# Side-chain swaps in an antibody Fv against PG_1777

The target was the Fe-S protein maturation auxiliary factor PG_1777 from Porphyromonas gingivalis.

Target sequence: MNNEFLQTEEDIVRMLRTVYDPEIPVNVYDLGLIYNVDVGADGFVTVTMTLTAPNCPAADFIIEDVRMKVESVKGVKGVKIDLTFEPEWNKDMMSEEAMLELGFL

Starting Fv, numbered sequentially along each chain: VH: EVQLVQSGAEVKKPGSSVKVSCKASGGTLSKYGISWVRQAPGQGLEWMGVIIPIVGKLNYAQKFQGRVTITADESTSTAYMELSSLRSEDTAVYYCAREFYPTIPTGAAYWGQGTLVTVSS VL: NFMLTQPHSVSESPGKTVTISCTRSSGSIGSGLIQWYQQRPGSAPTTVIYEDTKRLSGVPDRFSGSIDSSSNSASLTISGLKTEDEADYYCQSVSISKKTGVFGGGTKLTVL

A model of the two together, with the target as the first chain:
């Protein structure tokens, strides 16, 4: 077991906040696009995520940016992105920070 | 503003069950996770479990596995915690708390007022 | 499977600074997100700090949270201490992966 993984969840969240949706200027974490994060003891991370719409033209870019950013976290040995549309995203999944930034609060 | 209003105090006999409700009045429960935390008299906070309805996630503390059932009813914006096979050491104030983040558990943002459950013969 | 250890009590005079520690027994302090809660006698807890360092809206900036990897601990620091700060304080680690929350044992802060 490599103790370097011991900082991983905090750093993963920080990295997810650096990936932006090109249509809605809010990071993917605060937009509510992240449905699950599974950090294995072996350093392999699975991110379950969605997009604001199934036919988003920037889908591949967003997914690859998430994968690269999460893989950059010290101690992460690999990243799998599980894309799902169940449940479909809706605006109620946004964090309070996102709601404030977009002027909904 | 989010407010969590819990059901009133209960007195229960050992071996029975209690079901505590938690109603959100400034939003819907289906949008956010609800965690349950208890506090025995003079003791600290003890995490019991969490439900995240919008992504269909539910998890219980190992200590309560098999005795606790946490549910949510979107139509009434109400979450429930049921604890069965009650013992005197289950006497506590039971709190519901709304999570910060809608899709994953990250910690409590807002707390209900608490529900005292007294288990005595 | 870990514990968060807090001092049982701390005390300090008005206007001074106090630091409440929260030490994780096994695994890294960074393996979960750290929250801090305040509980006044007879009241429900209220949230002070979330995600290690962020203050809940309305919490004075004299409250701050921090993480120290070298001591495997989190800290709540309250500067400019006021008598109204007298309360019990709890840390909590929440794992987004395991979907579990673990509370520290709590610290009684007395303002003398």
């Amino acid at each position: 077991m490599n103790n370097e993984f011991l900082q991983t969840e905090e750093d993963i969240v920080r990295m997810l906040r650096t990936v932006y949706d090109p249509e809605i200027p809010v990071n993917v974490y605060d937009l509510g696009l992240i449905y699950n994060v599974d950090v294995g003891a072996d350093g392999f991370v699975t991110v379950t995520m969605t997009l604001t719409a199934p036919n988003c033209p920037a889908a591949d870019f967003i997914i690859e940016d998430v994968r690269m950013k999460v893989e950059s976290v010290k101690g992460v040995k690999g990243v799998k992105i599980d894309l799902t549309f169940e449940p479909e995203w809706n605006k109620d999944m946004m964090s309070e920070e996102a709601m404030l930034e977009l002027g909904f609060l | 503003e989010v407010q969590l209003v819990q059901s009133g105090a209960e007195v229960k006999k050992p071996g029975s069950s209690v079901k505590v409700s938690c109603k959100a009045s400034g939003g819907t429960l289906s949008k956010y996770g609800i965690s349950w935390v208890r506090q025995a008299p003079g003791q600290g906070l003890e995490w019991m479990g969490v439900i995240i309805p919008i992504v269909g996630k539910l998890n219980y503390a190992q200590k309560f596995q098999g005795r606790v059932t946490i549910t949510a009813d979107e139509s009434t914006s109400t979450a429930y915690m049921e604890l069965s096979s009650l013992r005197s050491e289950d006497t506590a104030v039971y709190y519901c708390a709304r999570e910060f983040y809608p899709t994953i558990p990250t910690g409590a943002a807002y707390w209900g007022q608490g529900t005292l459950v007294t288990v005595s013969s | 499977n870990f514990m968060l250890t807090q001092p049982h009590s701390v005390s300090e005079s008005p206007g001074k600074t106090v630091t409440i520690s929260c030490t994780r027994s096994s695994g890294s302090i960074g393996s979960g997100l750290i929250q801090w809660y305040q509980q006044r006698p007879g009241s429900a807890p209220t949230t002070v700090i979330y995600e290690d360092t962020k203050r809940l809206s309305g919490v004075p900036d004299r409250f701050s949270g921090s993480i120290d990897s070298s001591s495997n601990s989190a800290s709540l620091t309250i500067s400019g201490l006021k008598t109204e700060d007298e309360a019990d304080y709890y840390c909590q680690s929440v794992s987004i992966s395991k979907k579990t929350g673990v509370f520290g044992g709590g610290t009684k802060l007395t303002v003398l």

All structures and outcomes were computed, and none was confirmed by experiment.

## Heavy-chain Val55→Met; light-chain Lys54→Tyr and Ile96→Lys

In the starting design, the first reference, Val55 lay against target Tyr35, Lys54 sat near the like-charged target Arg17, and Ile96 touched target Val37 while its backbone bonded to Glu9. The three swaps reduced predicted binding. Met55 added target Pro87, Tyr54 hydrogen-bonded to Arg17, and Lys96 left Val37 for target Val13 and Tyr29. Placing a charge in that largely nonpolar patch may have outweighed the gains.

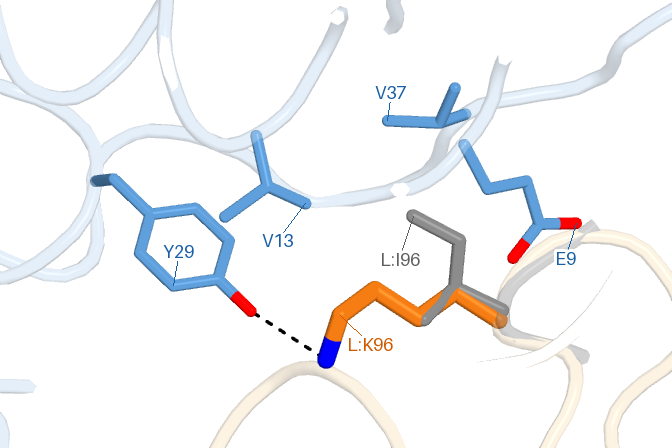
Light-chain Ile96→Lys near target Glu9, Val13, Tyr29 and Val37, with the old side chain gray, the new one orange and target residues blue. The close-ups each come from a single predicted structure, whose polar contacts are dashed; the text goes by what most predictions agree on, which may be fewer bonds.

## Light-chain Glu51→Tyr and Lys54→Asp

This candidate replaced both Glu51, which formed a salt bridge with target Arg17, and nearby Lys54. Predicted affinity decreased. Asp54 took over the bridge, and Tyr51 contacted target Val13, Arg17 and Tyr29. These contacts did not explain the loss, although position 51 may be the better site for the bridge.

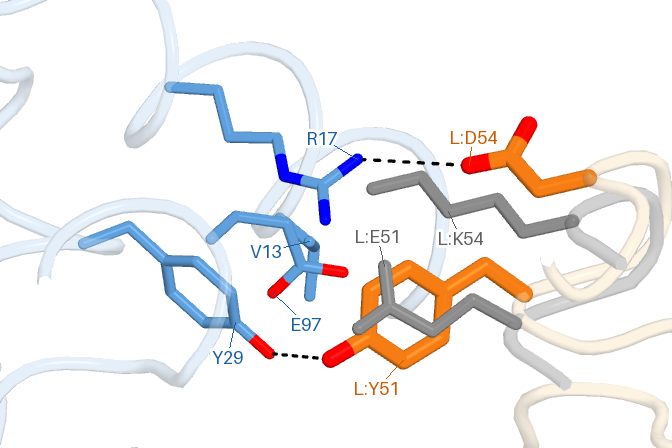
Light-chain Glu51→Tyr and Lys54→Asp with target Val13, Arg17 and Tyr29.

## Heavy-chain Lys31→Asn and Pro102→Leu; light-chain Ile96→Phe

Before these swaps, Lys31 touched target Asp92, Pro102 rested on target Met93 and Met94, and Ile96 met target Val37. Predicted binding was far weaker. The Fv could not be placed reliably, so no new contacts could be assigned. Added bulk in either CDR3 loop may have spoiled the fit.

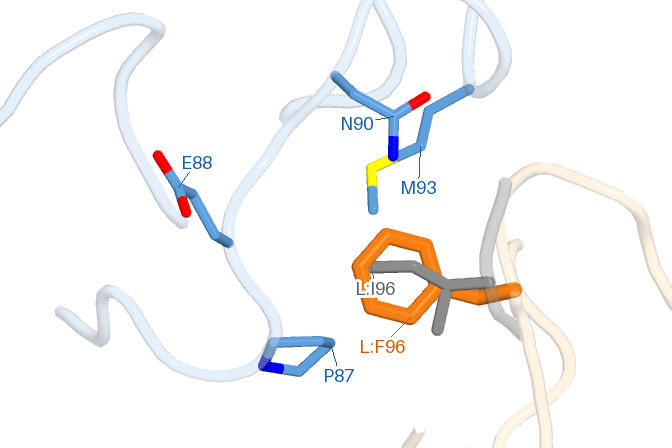
Light-chain Ile96→Phe, with the old binder overlaid on the new pose, near target Pro87, Glu88, Asn90 and Met93.

## Heavy-chain Tyr110→Lys; light-chain Glu51→Gln

Tyr110 had hydrogen-bonded to target Glu96, and Glu51 had paired with target Arg17. Replacing them was computed to be unfavorable. Lys110 found no lasting partner, while Gln51 held Arg17 only through a hydrogen bond. Either diminished interaction could have been responsible.

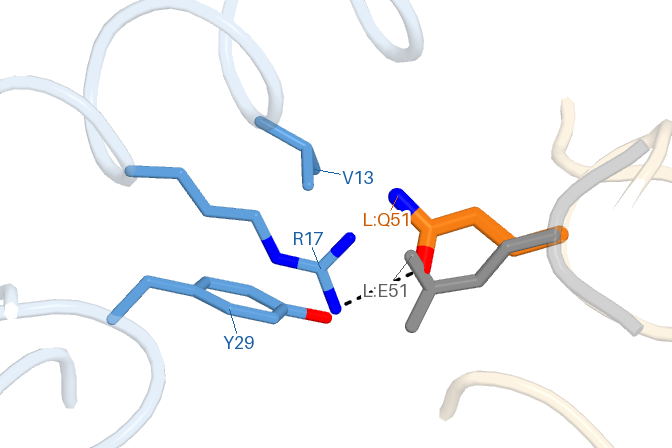
Light-chain Glu51→Gln beside target Val13, Arg17 and Tyr29.

## Heavy-chain Tyr32→Ile, Ile54→Phe and Val55→Tyr

Tyr32 grazed target Met94 and Glu96, while Ile54 and Val55 lay on target Met93 and Tyr35, respectively. The swaps left predicted binding essentially unchanged and were not kept. Both new rings reached target Tyr35 and Pro87, but Ile32 made no stable contact and heavy-chain Arg98 lost its salt bridge to Glu96. Gains and losses plausibly cancelled.

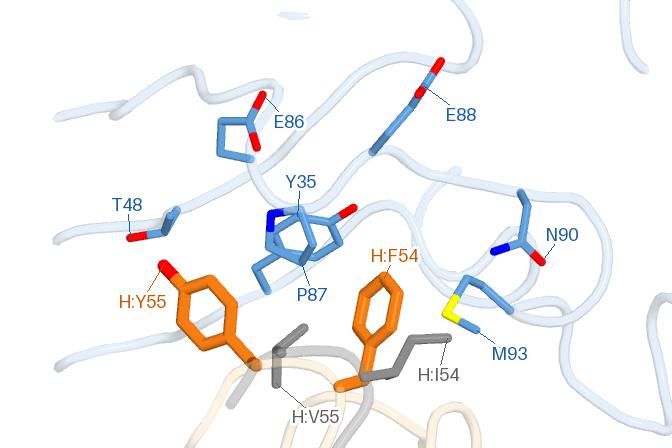
Heavy-chain Ile54→Phe and Val55→Tyr with target Tyr35, Pro87 and Met93.

## Heavy-chain Lys31→Asn and Tyr110→His; light-chain Lys54→Glu

The outgoing residues faced target Asp92, Glu96 and Arg17, respectively. Predicted binding was improved, and this candidate became the reference. Asn31 still touched Asp92, whereas neither His110 nor Glu54 engaged the target consistently. Relief of repulsion near Arg17 may have helped. However, the swap was not isolated, and two unfavorable candidates had also removed Lys54 alongside other changes.

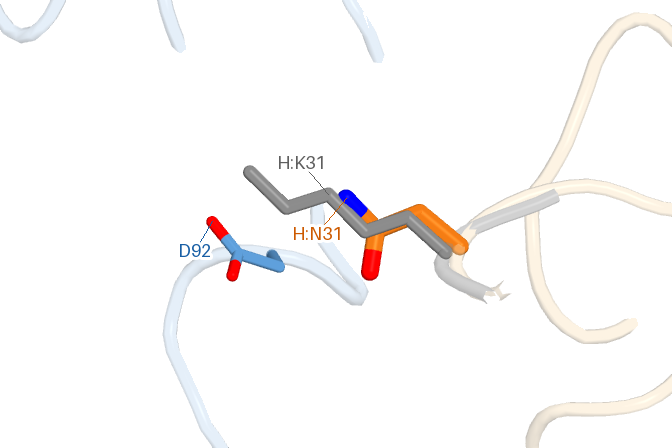
Heavy-chain Lys31→Asn next to target Asp92.

## Heavy-chain Val55→Met and Ile104→Leu

In the new reference, Val55 contacted target Tyr35, and Ile104 contacted target Ile34 and Asn36. The pair of swaps was predicted to be tolerated, without enough benefit to be kept. Met55 added target Pro87 and Leu104 added target Tyr29. Losses elsewhere, including the hydrogen bond from heavy-chain Tyr101 to target Arg17, may have offset this packing.

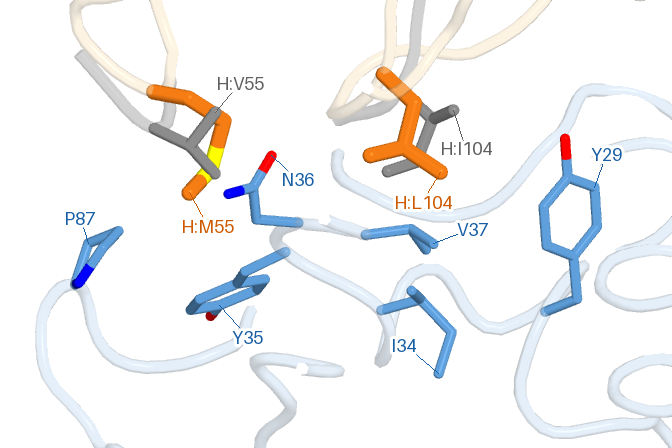
Heavy-chain Val55→Met and Ile104→Leu with target Tyr29, Ile34, Tyr35, Asn36 and Pro87.

## Heavy-chain Pro102→Tyr; light-chain Ser97→Lys

Pro102 sat on target Met93 and Met94, while Ser97 hydrogen-bonded to target Glu9, Asp38 and Val39. With both replaced, predicted affinity decreased sharply. No dependable binding geometry emerged, perhaps because these closely fitted sites could not absorb the extra bulk.

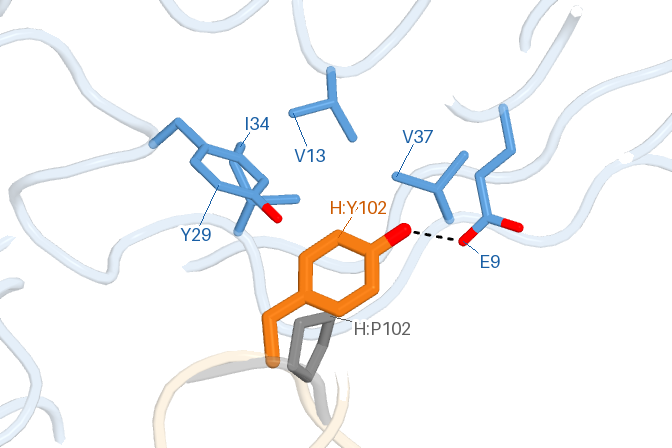
Heavy-chain Pro102→Tyr, with the old binder overlaid on the new pose, near target Glu9, Val13, Tyr29, Ile34 and Val37.

## Heavy-chain Tyr101→Val and His110→Tyr

Tyr101 hydrogen-bonded to target Arg17 and touched target Tyr29 and Ser95, whereas His110 had no regular partner. Predicted binding was slightly stronger after the swaps, and both were carried forward. Val101 retained only Tyr29, and the restored Tyr110 just brushed target Glu96. The contacts did not account for this small gain.

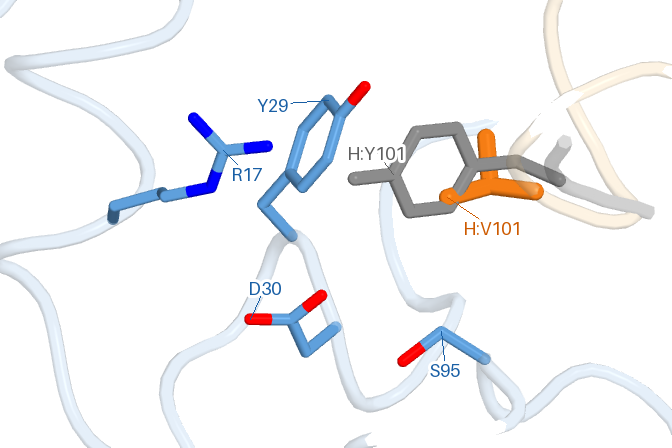
Heavy-chain Tyr101→Val among target Arg17, Tyr29, Asp30 and Ser95.

## Heavy-chain Pro102→Leu; light-chain Ser31→Asp

Pro102 still lay on target Met93 and Met94, and Ser31 skimmed target Glu9. The swaps were predicted to be severely damaging. Leu102 lost Met94, and neighboring heavy-chain Val101 lost target Tyr29. Proline's rigid ring probably helped shape CDR-H3, although placing Asp31 near the acidic Glu9 could also have contributed.

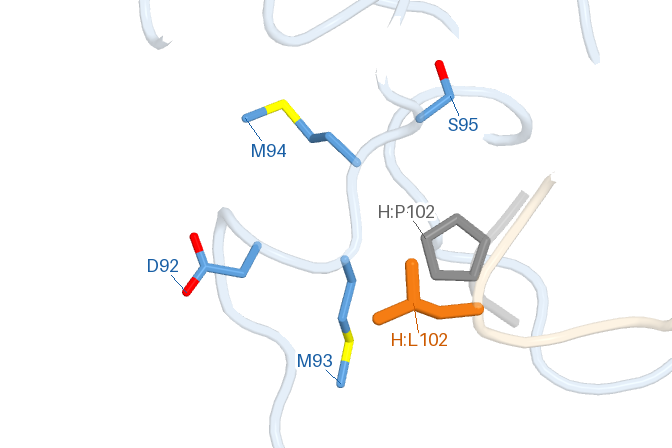
Heavy-chain Pro102→Leu with target Asp92, Met93, Met94 and Ser95.

## Heavy-chain Tyr32→Ser; light-chain Lys99→Arg

Tyr32 hydrogen-bonded to the backbone of target Glu96, and Lys99 bonded to target Asn36. Replacing them greatly reduced predicted binding. Arg99 preserved its bond, but Ser32 lost contact, and the bridge from heavy-chain Arg98 to Glu96 disappeared. This suggested that the short serine was the costlier swap.

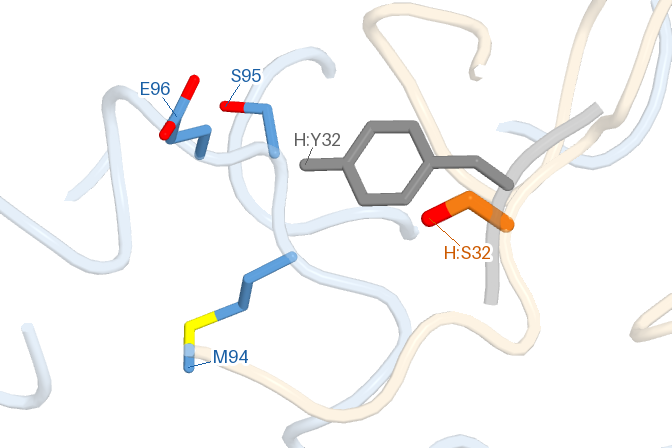
Heavy-chain Tyr32→Ser near target Met94, Ser95 and Glu96.

## Heavy-chain Asn31→Lys and Ala109→Leu; light-chain Asp52→Asn

Asn31 lightly touched target Asp92, Ala109 had no persistent contact, and Asp52 lay against the like-charged target Glu10. The candidate was computed to be unfavorable. Each swap nevertheless looked useful locally: Lys31 formed a salt bridge with Asp92, Leu109 reached target Glu96, and Asn52 hydrogen-bonded to Glu10. Contacts lost by heavy-chain Tyr32, Ile54 and Val101 may have mattered more.

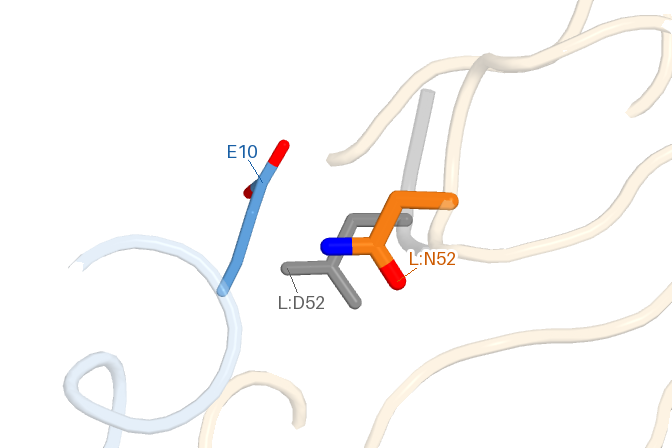
Light-chain Asp52→Asn beside target Glu10.

## Heavy-chain Phe100→Leu and Ala108→Pro; light-chain Lys98→Arg

None of the three outgoing residues made sustained contact with the target. Predicted binding was much weaker. Their replacements made none either, but heavy-chain Tyr32, Ile54 and Val101 again lost contacts. The effect was probably indirect, through altered loop shape.

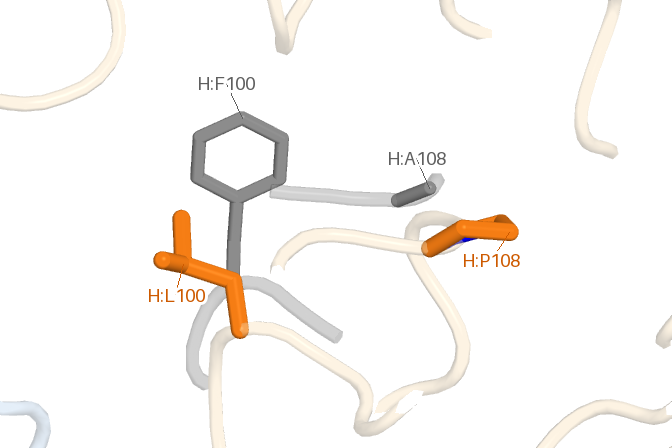
Heavy-chain Phe100→Leu and Ala108→Pro, with no target residue near enough to draw.

## Heavy-chain Val55→Ile; light-chain Gly30→Arg

Val55 touched target Tyr35, and Gly30 shared a backbone-to-backbone hydrogen bond with target Thr8. Predicted affinity decreased with these swaps. Ile55 kept its contact, while Arg30 traded the backbone bond for contact with target Gln7 and a salt bridge to Glu10. That trade, or the accompanying loss of the bridge between heavy-chain Arg98 and target Glu96, may explain the decline.

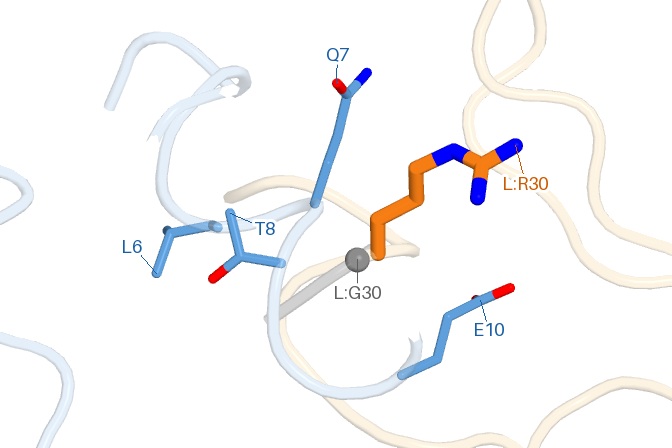
Light-chain Gly30→Arg with target Leu6, Gln7, Thr8 and Glu10.

## Heavy-chain Val55→Met and Ile104→Leu alongside Val101 and Tyr110

This pair recurred in a reference where Val55 touched target Tyr35 and Ile104 touched only target Tyr29. It was predicted to be advantageous and was kept. Met55 spanned target Tyr35, Pro87 and Met93, while Leu104 covered target Tyr29, Ile34 and Asn36. Heavy-chain Lys57 bonded to the Tyr35 backbone and replaced light-chain Lys99 at Asn36. Because the same pair had earlier been neutral, its benefit apparently depended on the intervening swaps at heavy-chain positions 101 and 110.

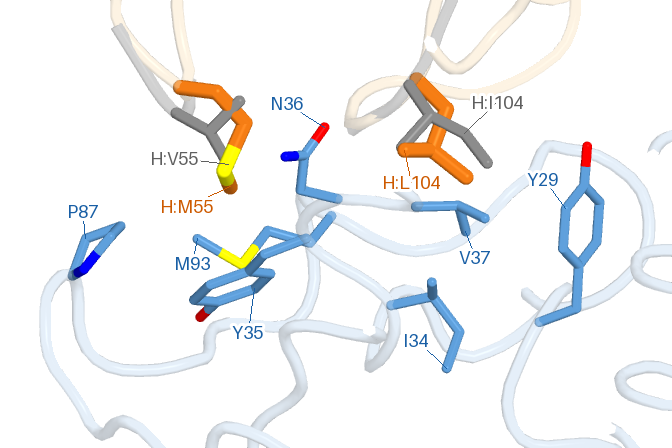
Heavy-chain Val55→Met and Ile104→Leu with target Tyr29, Ile34, Tyr35, Asn36, Pro87 and Met93.

## Heavy-chain Val101→Arg; light-chain Ser31→Tyr and Ser97→Lys

Val101 rested on target Tyr29, Ser31 grazed target Glu9, and Ser97 bonded to target Glu9, Asp38 and Val39. The swaps were computed to be highly unfavorable. Arg101 and Lys97 formed salt bridges with target Asp30 and Asp38, respectively, while Tyr31 made only glancing contacts. Arg101 also approached target Arg17, so repulsion or crowding may have outweighed the new bridges.

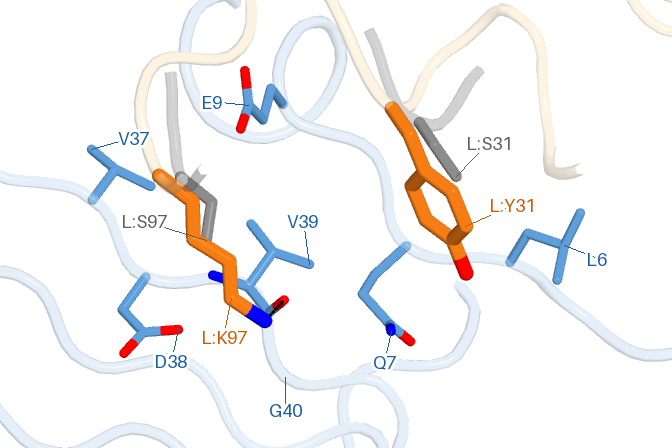
Light-chain Ser97→Lys and Ser31→Tyr near target Leu6, Gln7, Glu9, Asp38 and Val39.

## Final design and target preferences

The best design carried heavy-chain Lys31→Asn, Val55→Met, Tyr101→Val and Ile104→Leu, plus light-chain Lys54→Glu. Its predicted binding was far stronger than that of the starting Fv, and its interface was modelled with confidence.

Final sequence: VH: EVQLVQSGAEVKKPGSSVKVSCKASGGTLSNYGISWVRQAPGQGLEWMGVIIPIMGKLNYAQKFQGRVTITADESTSTAYMELSSLRSEDTAVYYCAREFVPTLPTGAAYWGQGTLVTVSS VL: NFMLTQPHSVSESPGKTVTISCTRSSGSIGSGLIQWYQQRPGSAPTTVIYEDTERLSGVPDRFSGSIDSSSNSASLTISGLKTEDEADYYCQSVSISKKTGVFGGGTKLTVL

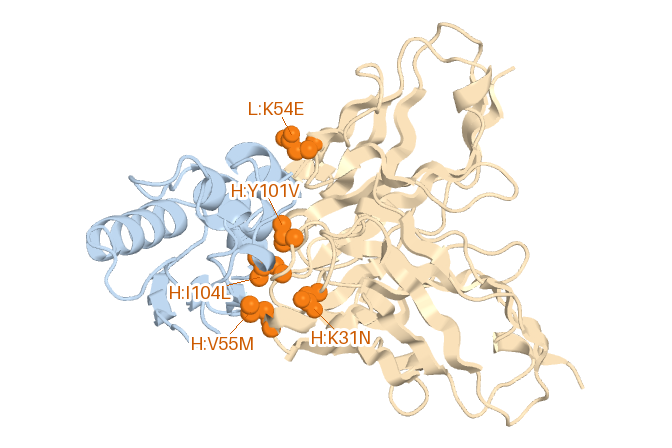
The final complex, with the target pale blue, the binder pale orange and side chains that differ from the start as orange spheres.

On the heavy chain, the predictions favored nonpolar Ile54, Met55, Val101, Pro102 and Leu104 over the target surface formed by Tyr29, Ile34, Tyr35, Pro87, Met93 and Met94. Polar groups bordered this patch: heavy-chain Tyr32, Arg98 and Tyr110 held target Glu96, while heavy-chain Lys57 and Thr103 bonded to the target backbone.

On the light chain, they favored acidic residues at positions 51 and 54 near target Arg17, glycine at 30 against target Thr8, and small, polar Ser95 and Ser97 flanking Ile96 at target Glu9, Asp38 and Val39.

Although no swap was tested alone, the predictions argued against replacing heavy-chain Pro102 or light-chain Glu51, shrinking heavy-chain Tyr32, placing larger residues at light-chain 96 or 97, or disturbing noncontacting CDR-H3 residues. They generally favored preserving existing packing and backbone hydrogen bonds over adding salt bridges.